User: The target is a DUF86 domain-containing protein from Phenylobacterium.

Target sequence: MSSEGRGGRAATTRGALEAALRAGRRALQLVAADGMDSYLVNEERQLAVERLLLRFGEALKAVPEDVLNAVDPAQDWIGPRRFRDLAAHWYTEGLDHRLIWRALRNELPQATNAIERFLQADEPSD

Starting nanobody, numbered sequentially along the chain: QVQLQESGGGLVQAGGSLRLSCAASGSIFGLSRGGWYRQAPGKEREFVATISLSGLTSYADSVKGRFTISRDNAKNTVYLQMNSLKPEDTAVYYCAVYAFTPDTLVFAEQYWGQGTQVTVSS

Backbone model:
Amino acid sequence: MSSEGRGGRAATTRGALEAALRAGRRALQLVAADGMDSYLVNEERQLAVERLLLRFGEALKAVPEDVLNAVDPAQDWIGPRRFRDLAAHWYTEGLDHRLIWRALRNELPQATNAIERFLQADEPSD
Amino acid sequence: QVQLQESGGGLVQAGGSLRLSCAASGSIFGLSRGGWYRQAPGKEREFVATISLSGLTSYADSVKGRFTISRDNAKNTVYLQMNSLKPEDTAVYYCAVYAFTPDTLVFAEQYWGQGTQVTVSS
């Protein structure tokens, strides 16, 4: 039972984490079925992943750093929060989707799992 | 392309102190999060401490109050000050850092050191 409600600030932070989780999970679904070669030839999927990573990072910007540290003190939260700015530097050549594929396979699953566990445990009375 | 150099391990009597250092070098623009992990013989690797880019720290319960993690961003180096050492702290200590490199697009990539032995005699 979630016995204690959250104030406005806590509800806003929870909403941001939920938005990040949804965006991250959807991005993982888009690359789950096939290998890198299938992903690299599917421009529509690549564009969808880019949009989802932008949403993931923007949602994380709304989460205070101390909360992200509590979500997973061993996780890099800085990189994904900076994704929009980093991606803008590649505007003329396009994003290197080999790097995006590796992040989706190697790092994003851990980040989304940590957010999910935190949200499930976020209820009062630790 | 990125190398971690750990130092500061060794043999020390219970109650003593050691300071571990982990310097990252290579094609890096800086470190995101740094951390220390350890693995005792016959056990799984366990979390010891982490420090965020802004200096927020977290510690395993077994080391709180005795260990302090710190960082020097100009040197891309993470430190672990270990005080009041116990025989139970005997393990190989591994540095793990996230580094921003020319290939960083989403997550900073994690790199692991080779490990340094810490032995605490009773």
């Amino acid at each position: 039972m979630s016995s204690e409600g959250r104030g406005g600030r806590a509800a806003t932070t929870r909403g941001a984490l939920e938005a990040a989780l949804r965006a991250g999970r959807r991005a993982l679904q888009l690359v789950a079925a096939d290998g890198m070669d299938s992903y690299l030839v599917n421009e529509e999927r690549q564009l969808a992943v880019e949009r989802l990573l932008l949403r993931f990072g923007e949602a994380l910007k709304a989460v205070p750093e101390d909360v992200l540290n509590a979500v997973d003190p061993a996780q890099d939260w800085i990189g994904p929060r900076r994704f929009r700015d980093l991606a803008a530097h590649w505007y003329t050549e396009g994003l290197d989707h080999r790097l995006i594929w590796r992040a989706l396979r190697n790092e994003l699953p851990q980040a989304t799992n940590a957010i999910e566990r935190f949200l499930q445990a976020d209820e009062p009375s630790d | 392309q990125v190398q971690l150099q750990e130092s500061g391990g060794g043999l020390v009597q219970a109650g003593g102190s050691l300071r571990l250092s982990c310097a990252a070098s290579g094609s890096i623009f800086g470190l995101s999060r740094g951390g220390w992990y350890r693995q005792a013989p016959g056990k799984e690797r366990e979390f010891v401490a982490t420090i965020s880019l802004s200096g927020l720290t977290s510690y395993a319960d077994s080391v709180k109050g005795r260990f302090t993690i710190s960082r020097d961003n100009a040197k891309n180096t993470v430190y672990l000050q270990m005080n009041s050492l116990k025989p139970e702290d005997t393990a190989v200590y591994y540095c793990a850092v996230y580094a921003f490199t020319p290939d960083t697009l989403v997550f900073a990539e994690q790199y692991w050191g080779q490990g340094t032995q810490v032995t605490v005699s009773s």

All structures and binding outcomes here are computed, not measured.

What does the nanobody edit F100W do in the first round?

Advisor: Computed binding drops sharply. In CDR3, F100 rests against target I78, but with tryptophan there is no reliable bound structure. The larger ring may not fit. The starting design remains the baseline.

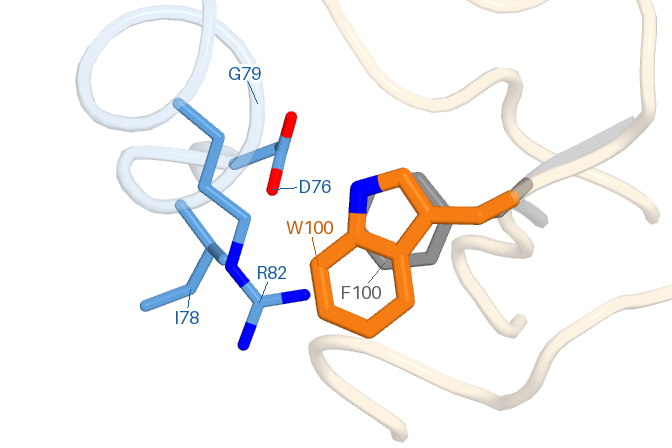
F100W near target D76, I78 and R82, with the old side chain gray, the new one orange and target residues blue. In every panel, a dashed line is a polar contact in that particular model; the discussion ignores those that don't recur across predictions.

User: What about S52Y in CDR2?

Advisor: The calculation strongly disfavors it. S52 hydrogen-bonds to target E65, and the variant has no convincing placement. Tyrosine keeps a hydroxyl but holds it much farther out, on a ring that probably needs more room.

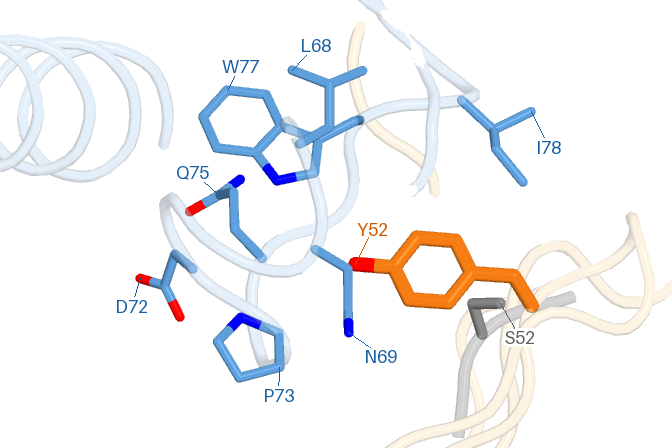
S52Y with target N69, D72, P73 and W77.

User: And S54Y/L105M/F107M together?

Advisor: That is a large predicted loss, with no dependable pose. In the baseline, CDR2's S54 hydrogen-bonds to target E65. In CDR3, L105 lies against target F83, L95, L99 and I100, and F107 against target P80, E107, L108 and A111. Any of the edits could be responsible.

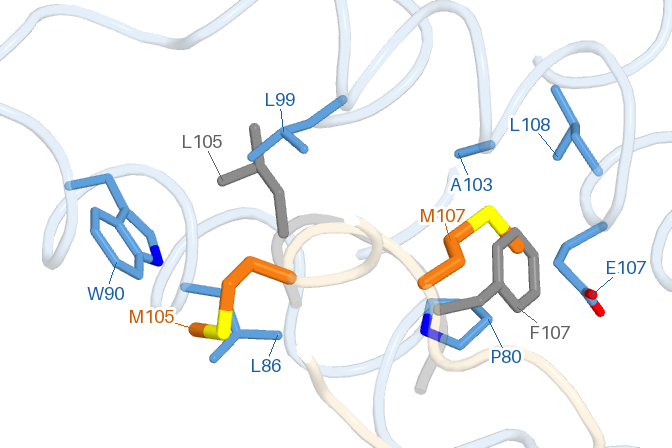
L105M and F107M among target P80, L99, E107 and L108.

User: How does T50Y fare?

Advisor: Computed binding falls steeply. CDR2's T50 sits against target P73 and hydrogen-bonds to its backbone. The tyrosine variant finds no clear binding position, suggesting that this close approach needs a short side chain.

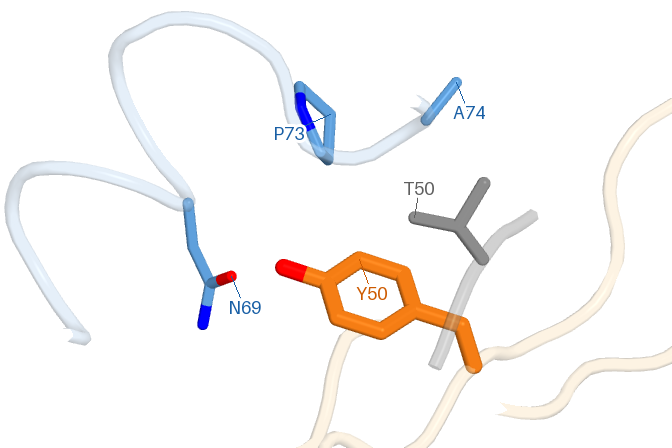
T50Y beside target N69, P73 and A74.

User: What happens with S32F in CDR1?

Advisor: It is heavily disfavored by the calculation. S32 hydrogen-bonds to target D76, and the variant's placement is uncertain. Phenylalanine cannot supply that bond and would likely put a nonpolar ring beside the acid.

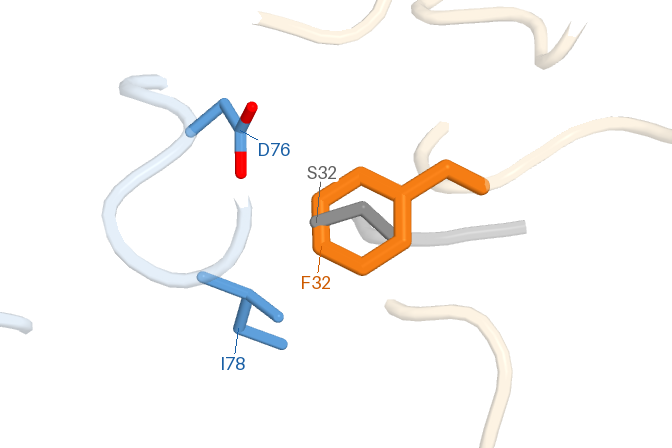
S32F near target D76 and I78.

User: And L105F alone?

Advisor: The predicted loss is large, and no trustworthy complex emerges. Leucine's contacts with target F83, L95, L99 and I100 are hydrophobic, so phenylalanine suits them chemically. Its rigid shape may be the problem.

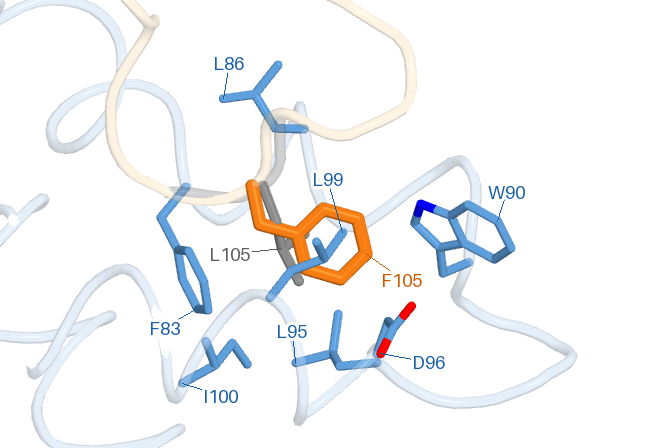
L105F among target F83, L95, L99 and I100.

User: What does F100E do?

Advisor: Computed binding is about level. The ring's contact with target I78 gives way to a salt bridge with target R82, and the two may roughly compensate. An aromatic residue appears optional here, but the baseline keeps F100.

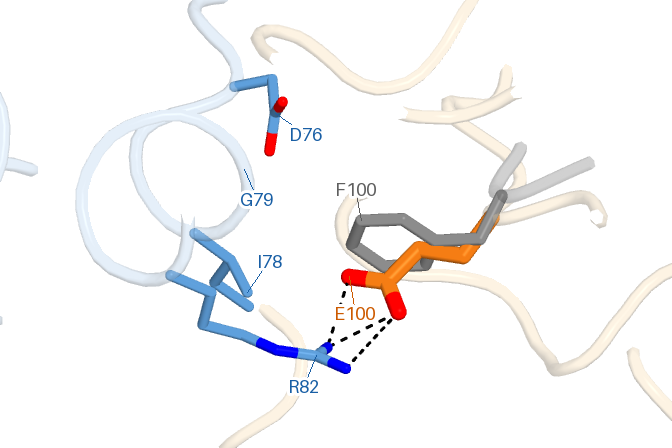
F100E with target I78 and R82.

User: And F100P?

Advisor: Computed binding goes far down, without a credible pose. Proline could neither cover target I78 as phenylalanine does nor reach target R82 as glutamate does, and it may distort CDR3 by constraining the backbone.

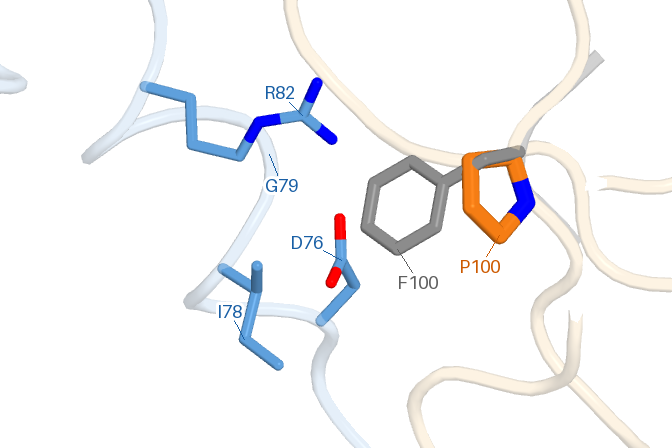
F100P near target D76, I78 and R82.

User: What comes of T50W/S52F/T57Q, all in CDR2?

Advisor: A large predicted loss, with the binding position unresolved. The edits remove the hydroxyls that bond to target P73 and E65, while T57 only grazes target N69. Crowding at 50 and 52 would agree with the single tyrosine edits, though this round isolates no cause.

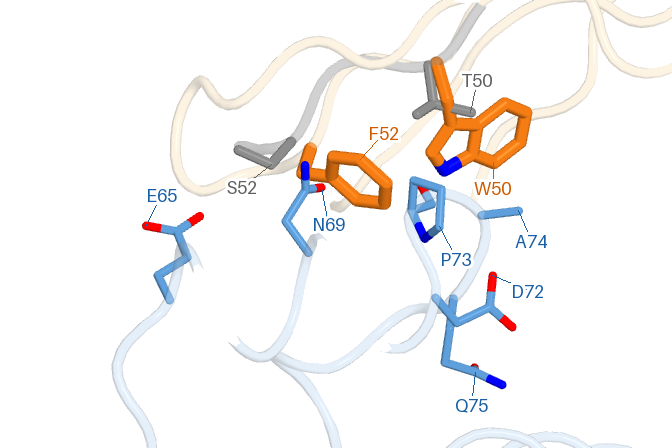
T50W and S52F overlaid on the baseline pose, near target E65, N69 and P73.

User: How about S54G/L56A/F100S?

Advisor: The calculation strongly disfavors the set and settles on no pose. Every side chain shrinks, putting at risk S54's bond to target E65, L56's packing against target E65, D66 and N69, and F100's contact with target I78. Their individual costs are unknown.

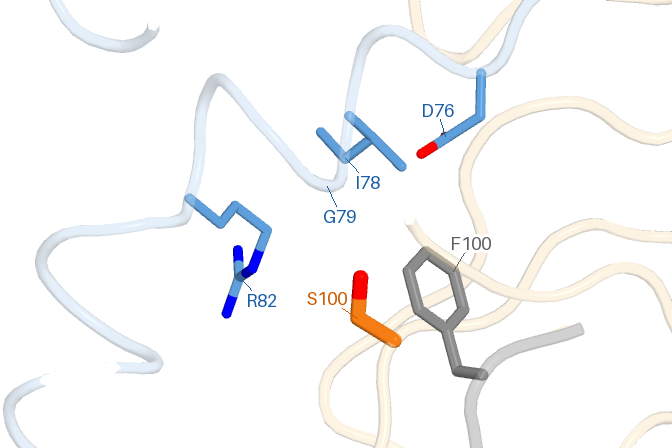
F100S with target D76, I78 and R82.

User: And S52Y/S58T/F107L?

Advisor: Computed binding again falls a long way, with no reliable complex. S58 in CDR2 normally hydrogen-bonds to target N69, and F107 packs around target P80 and L108. Since S52Y alone gives a large predicted loss, this says little about the other edits.

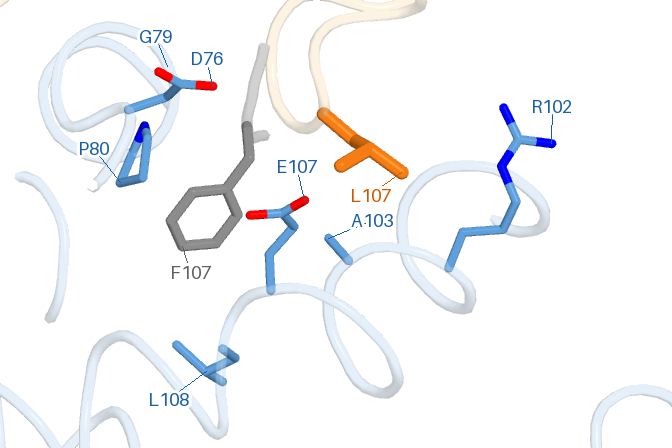
F107L near target P80, E107 and L108.

User: What does Q110R in CDR3 do?

Advisor: Computed binding goes up, and this becomes the baseline. Neither glutamine nor arginine holds a steady contact with the target, although nanobody Y98 now packs against target A74. The effect may be indirect; the contacts do not really explain it.

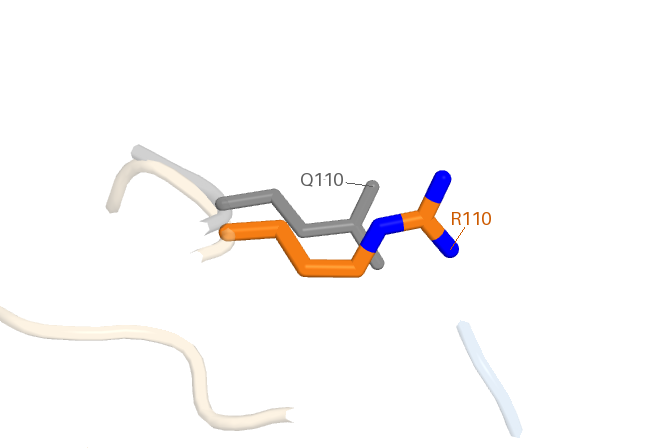
Q110R, with no target residue close enough to be drawn.

User: On that baseline, what about L53M/L56I/L105Q?

Advisor: There is essentially no predicted change, so the baseline stands. In CDR2, M53 reaches target I78 where leucine had no steady contact, and I56 keeps the packing against target E65, D66 and N69. Q105 gives up target F83 and L95, retains L99 and I100, and lies against D96, hydrogen-bonding to its backbone. Position 105 can apparently be polar, at least in this combination.

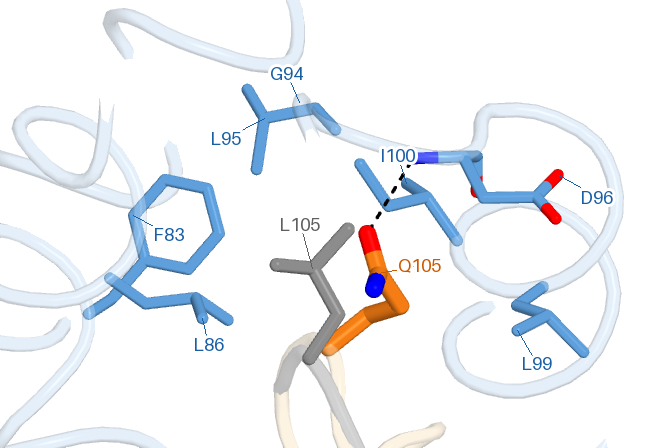
L105Q among target F83, D96, L99 and I100.

User: And Y98R/D103G/V106F, all in CDR3?

Advisor: This brings a large predicted gain and becomes the baseline. R98 preserves tyrosine's hydrogen bond to the target A74 backbone and its packing along A74, Q75 and D76. It adds a hydrogen bond to target Q75 and a salt bridge with target E107.

Where V106 touched target F83 and A103, F106 meets target L53, F56, P80, F83 and L104, plausibly filling a hydrophobic pocket more completely. G103 only brushes target L99, which aspartate packed against.

Elsewhere, nanobody S32 and F100 gain packing against target D76, and L105 trades target F83 and L95 for D96. The salt bridge and the fuller pocket are both reasonable explanations, but no edit is tested alone.

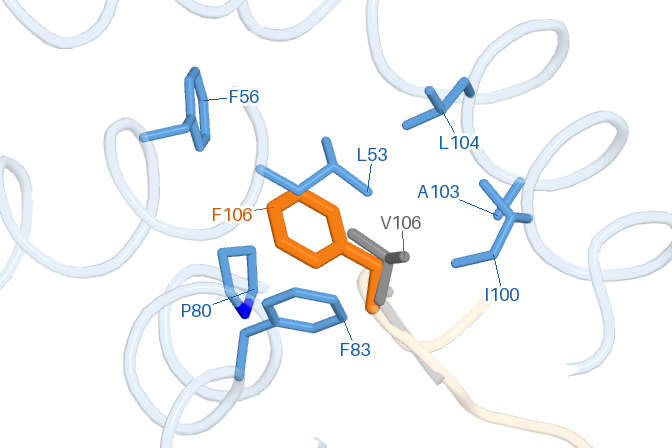
V106F among target L53, F56, P80, F83 and L104.

User: What does F107H do from there?

Advisor: Computed binding drops steeply, and the pose becomes uncertain. Baseline F107 nestles among target F56, Q75, P80, E107, L108 and A111. Histidine is smaller and more polar, which probably suits this largely nonpolar site poorly.

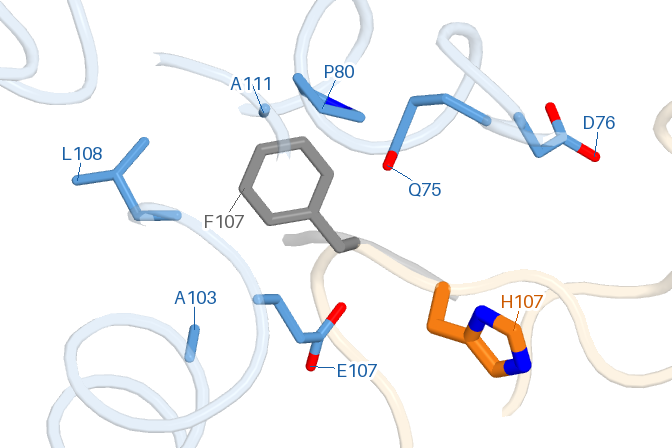
F107H with target Q75, P80, E107, L108 and A111.

User: And L53F in the nanobody's CDR2?

Advisor: The calculation has no real preference. Leucine already touches target I78 in this baseline, and phenylalanine does the same without finding another partner. Leucine stays.

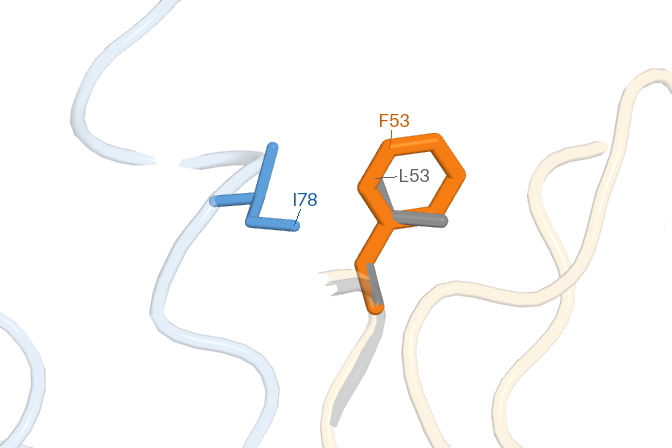
Nanobody L53F beside target I78.

User: What about R110V?

Advisor: Computed binding holds roughly steady, and arginine stays. R110 just skims target A74 and E107, and valine only E107. Nanobody E109 gains a salt bridge with target R102, L105 exchanges target D96 for L95, and F100 loses target G79. Positive charge at 110 therefore seems unnecessary in this baseline.

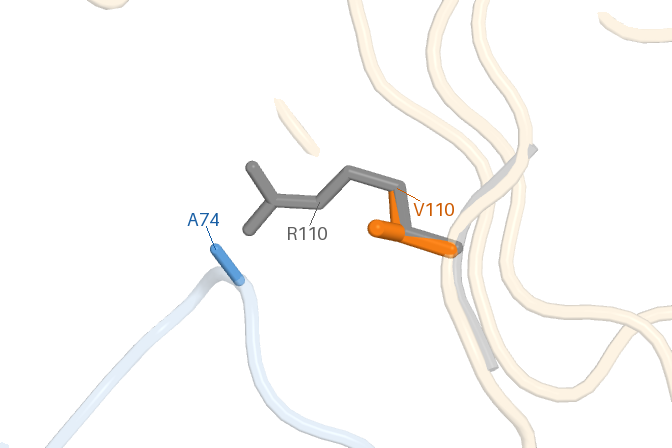
R110V near target A74.

User: How does L56F/R98K/E109D fare?

Advisor: It is a large predicted loss, so the baseline is unchanged. K98 keeps the salt bridge with target E107 and the contacts with Q75 and D76, but loses both the hydrogen bond and the packing at A74. Nanobody F56 still touches target E65 and D66 but leaves N69, and S58 loses its bond to N69 too. D109 loses glutamate's faint contacts with target A103, N106 and E107. The blame cannot be divided, but retaining the salt bridge is evidently not enough.

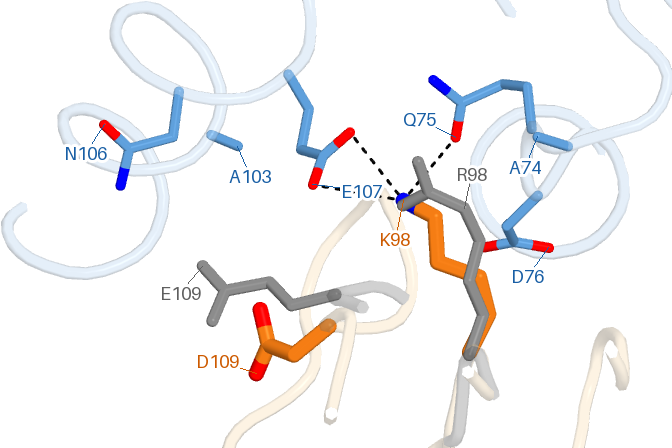
R98K and E109D near target A74, Q75, D76 and E107.

User: Which design is best overall?

Advisor: The one carrying Q110R and Y98R/D103G/V106F. Its computed binding is far above the start's, and its interface is confidently predicted.

Final sequence: QVQLQESGGGLVQAGGSLRLSCAASGSIFGLSRGGWYRQAPGKEREFVATISLSGLTSYADSVKGRFTISRDNAKNTVYLQMNSLKPEDTAVYYCAVRAFTPGTLFFAERYWGQGTQVTVSS

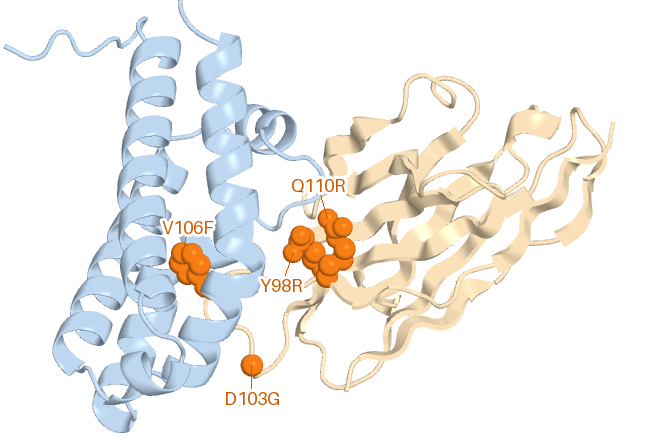
The final complex, with the target pale blue, the nanobody pale orange and side chains that differ from the start as orange spheres.

User: What does this target want from a binder?

Advisor: The predictions favor hydrophobic CDR3 side chains against the target's helices, with phenylalanine at nanobody 106 and 107 covering target F56, P80, F83, L104 and L108. Beside them, they favor arginine at 98, spanning the target's A74 to D76 loop and E107, though the support for 98 and 106 comes from combined edits.

That target loop also takes hydrogen bonds from nanobody S32, R33, T50 and the A108 backbone. Nearby, S54 bonds to target E65, R33 and S58 bond to target N69, and L56 packs alongside. Small hydroxyl side chains look best kept at 32, 50 and 52.

There is latitude for leucine or phenylalanine at nanobody 53 and for arginine or valine at 110. Position 100 accepts phenylalanine or glutamate, and 105 takes leucine or, in combination, glutamine. The predictions argue against aromatic rings at 32, 50 and 52, tryptophan or proline at 100, phenylalanine at 105 and histidine at 107.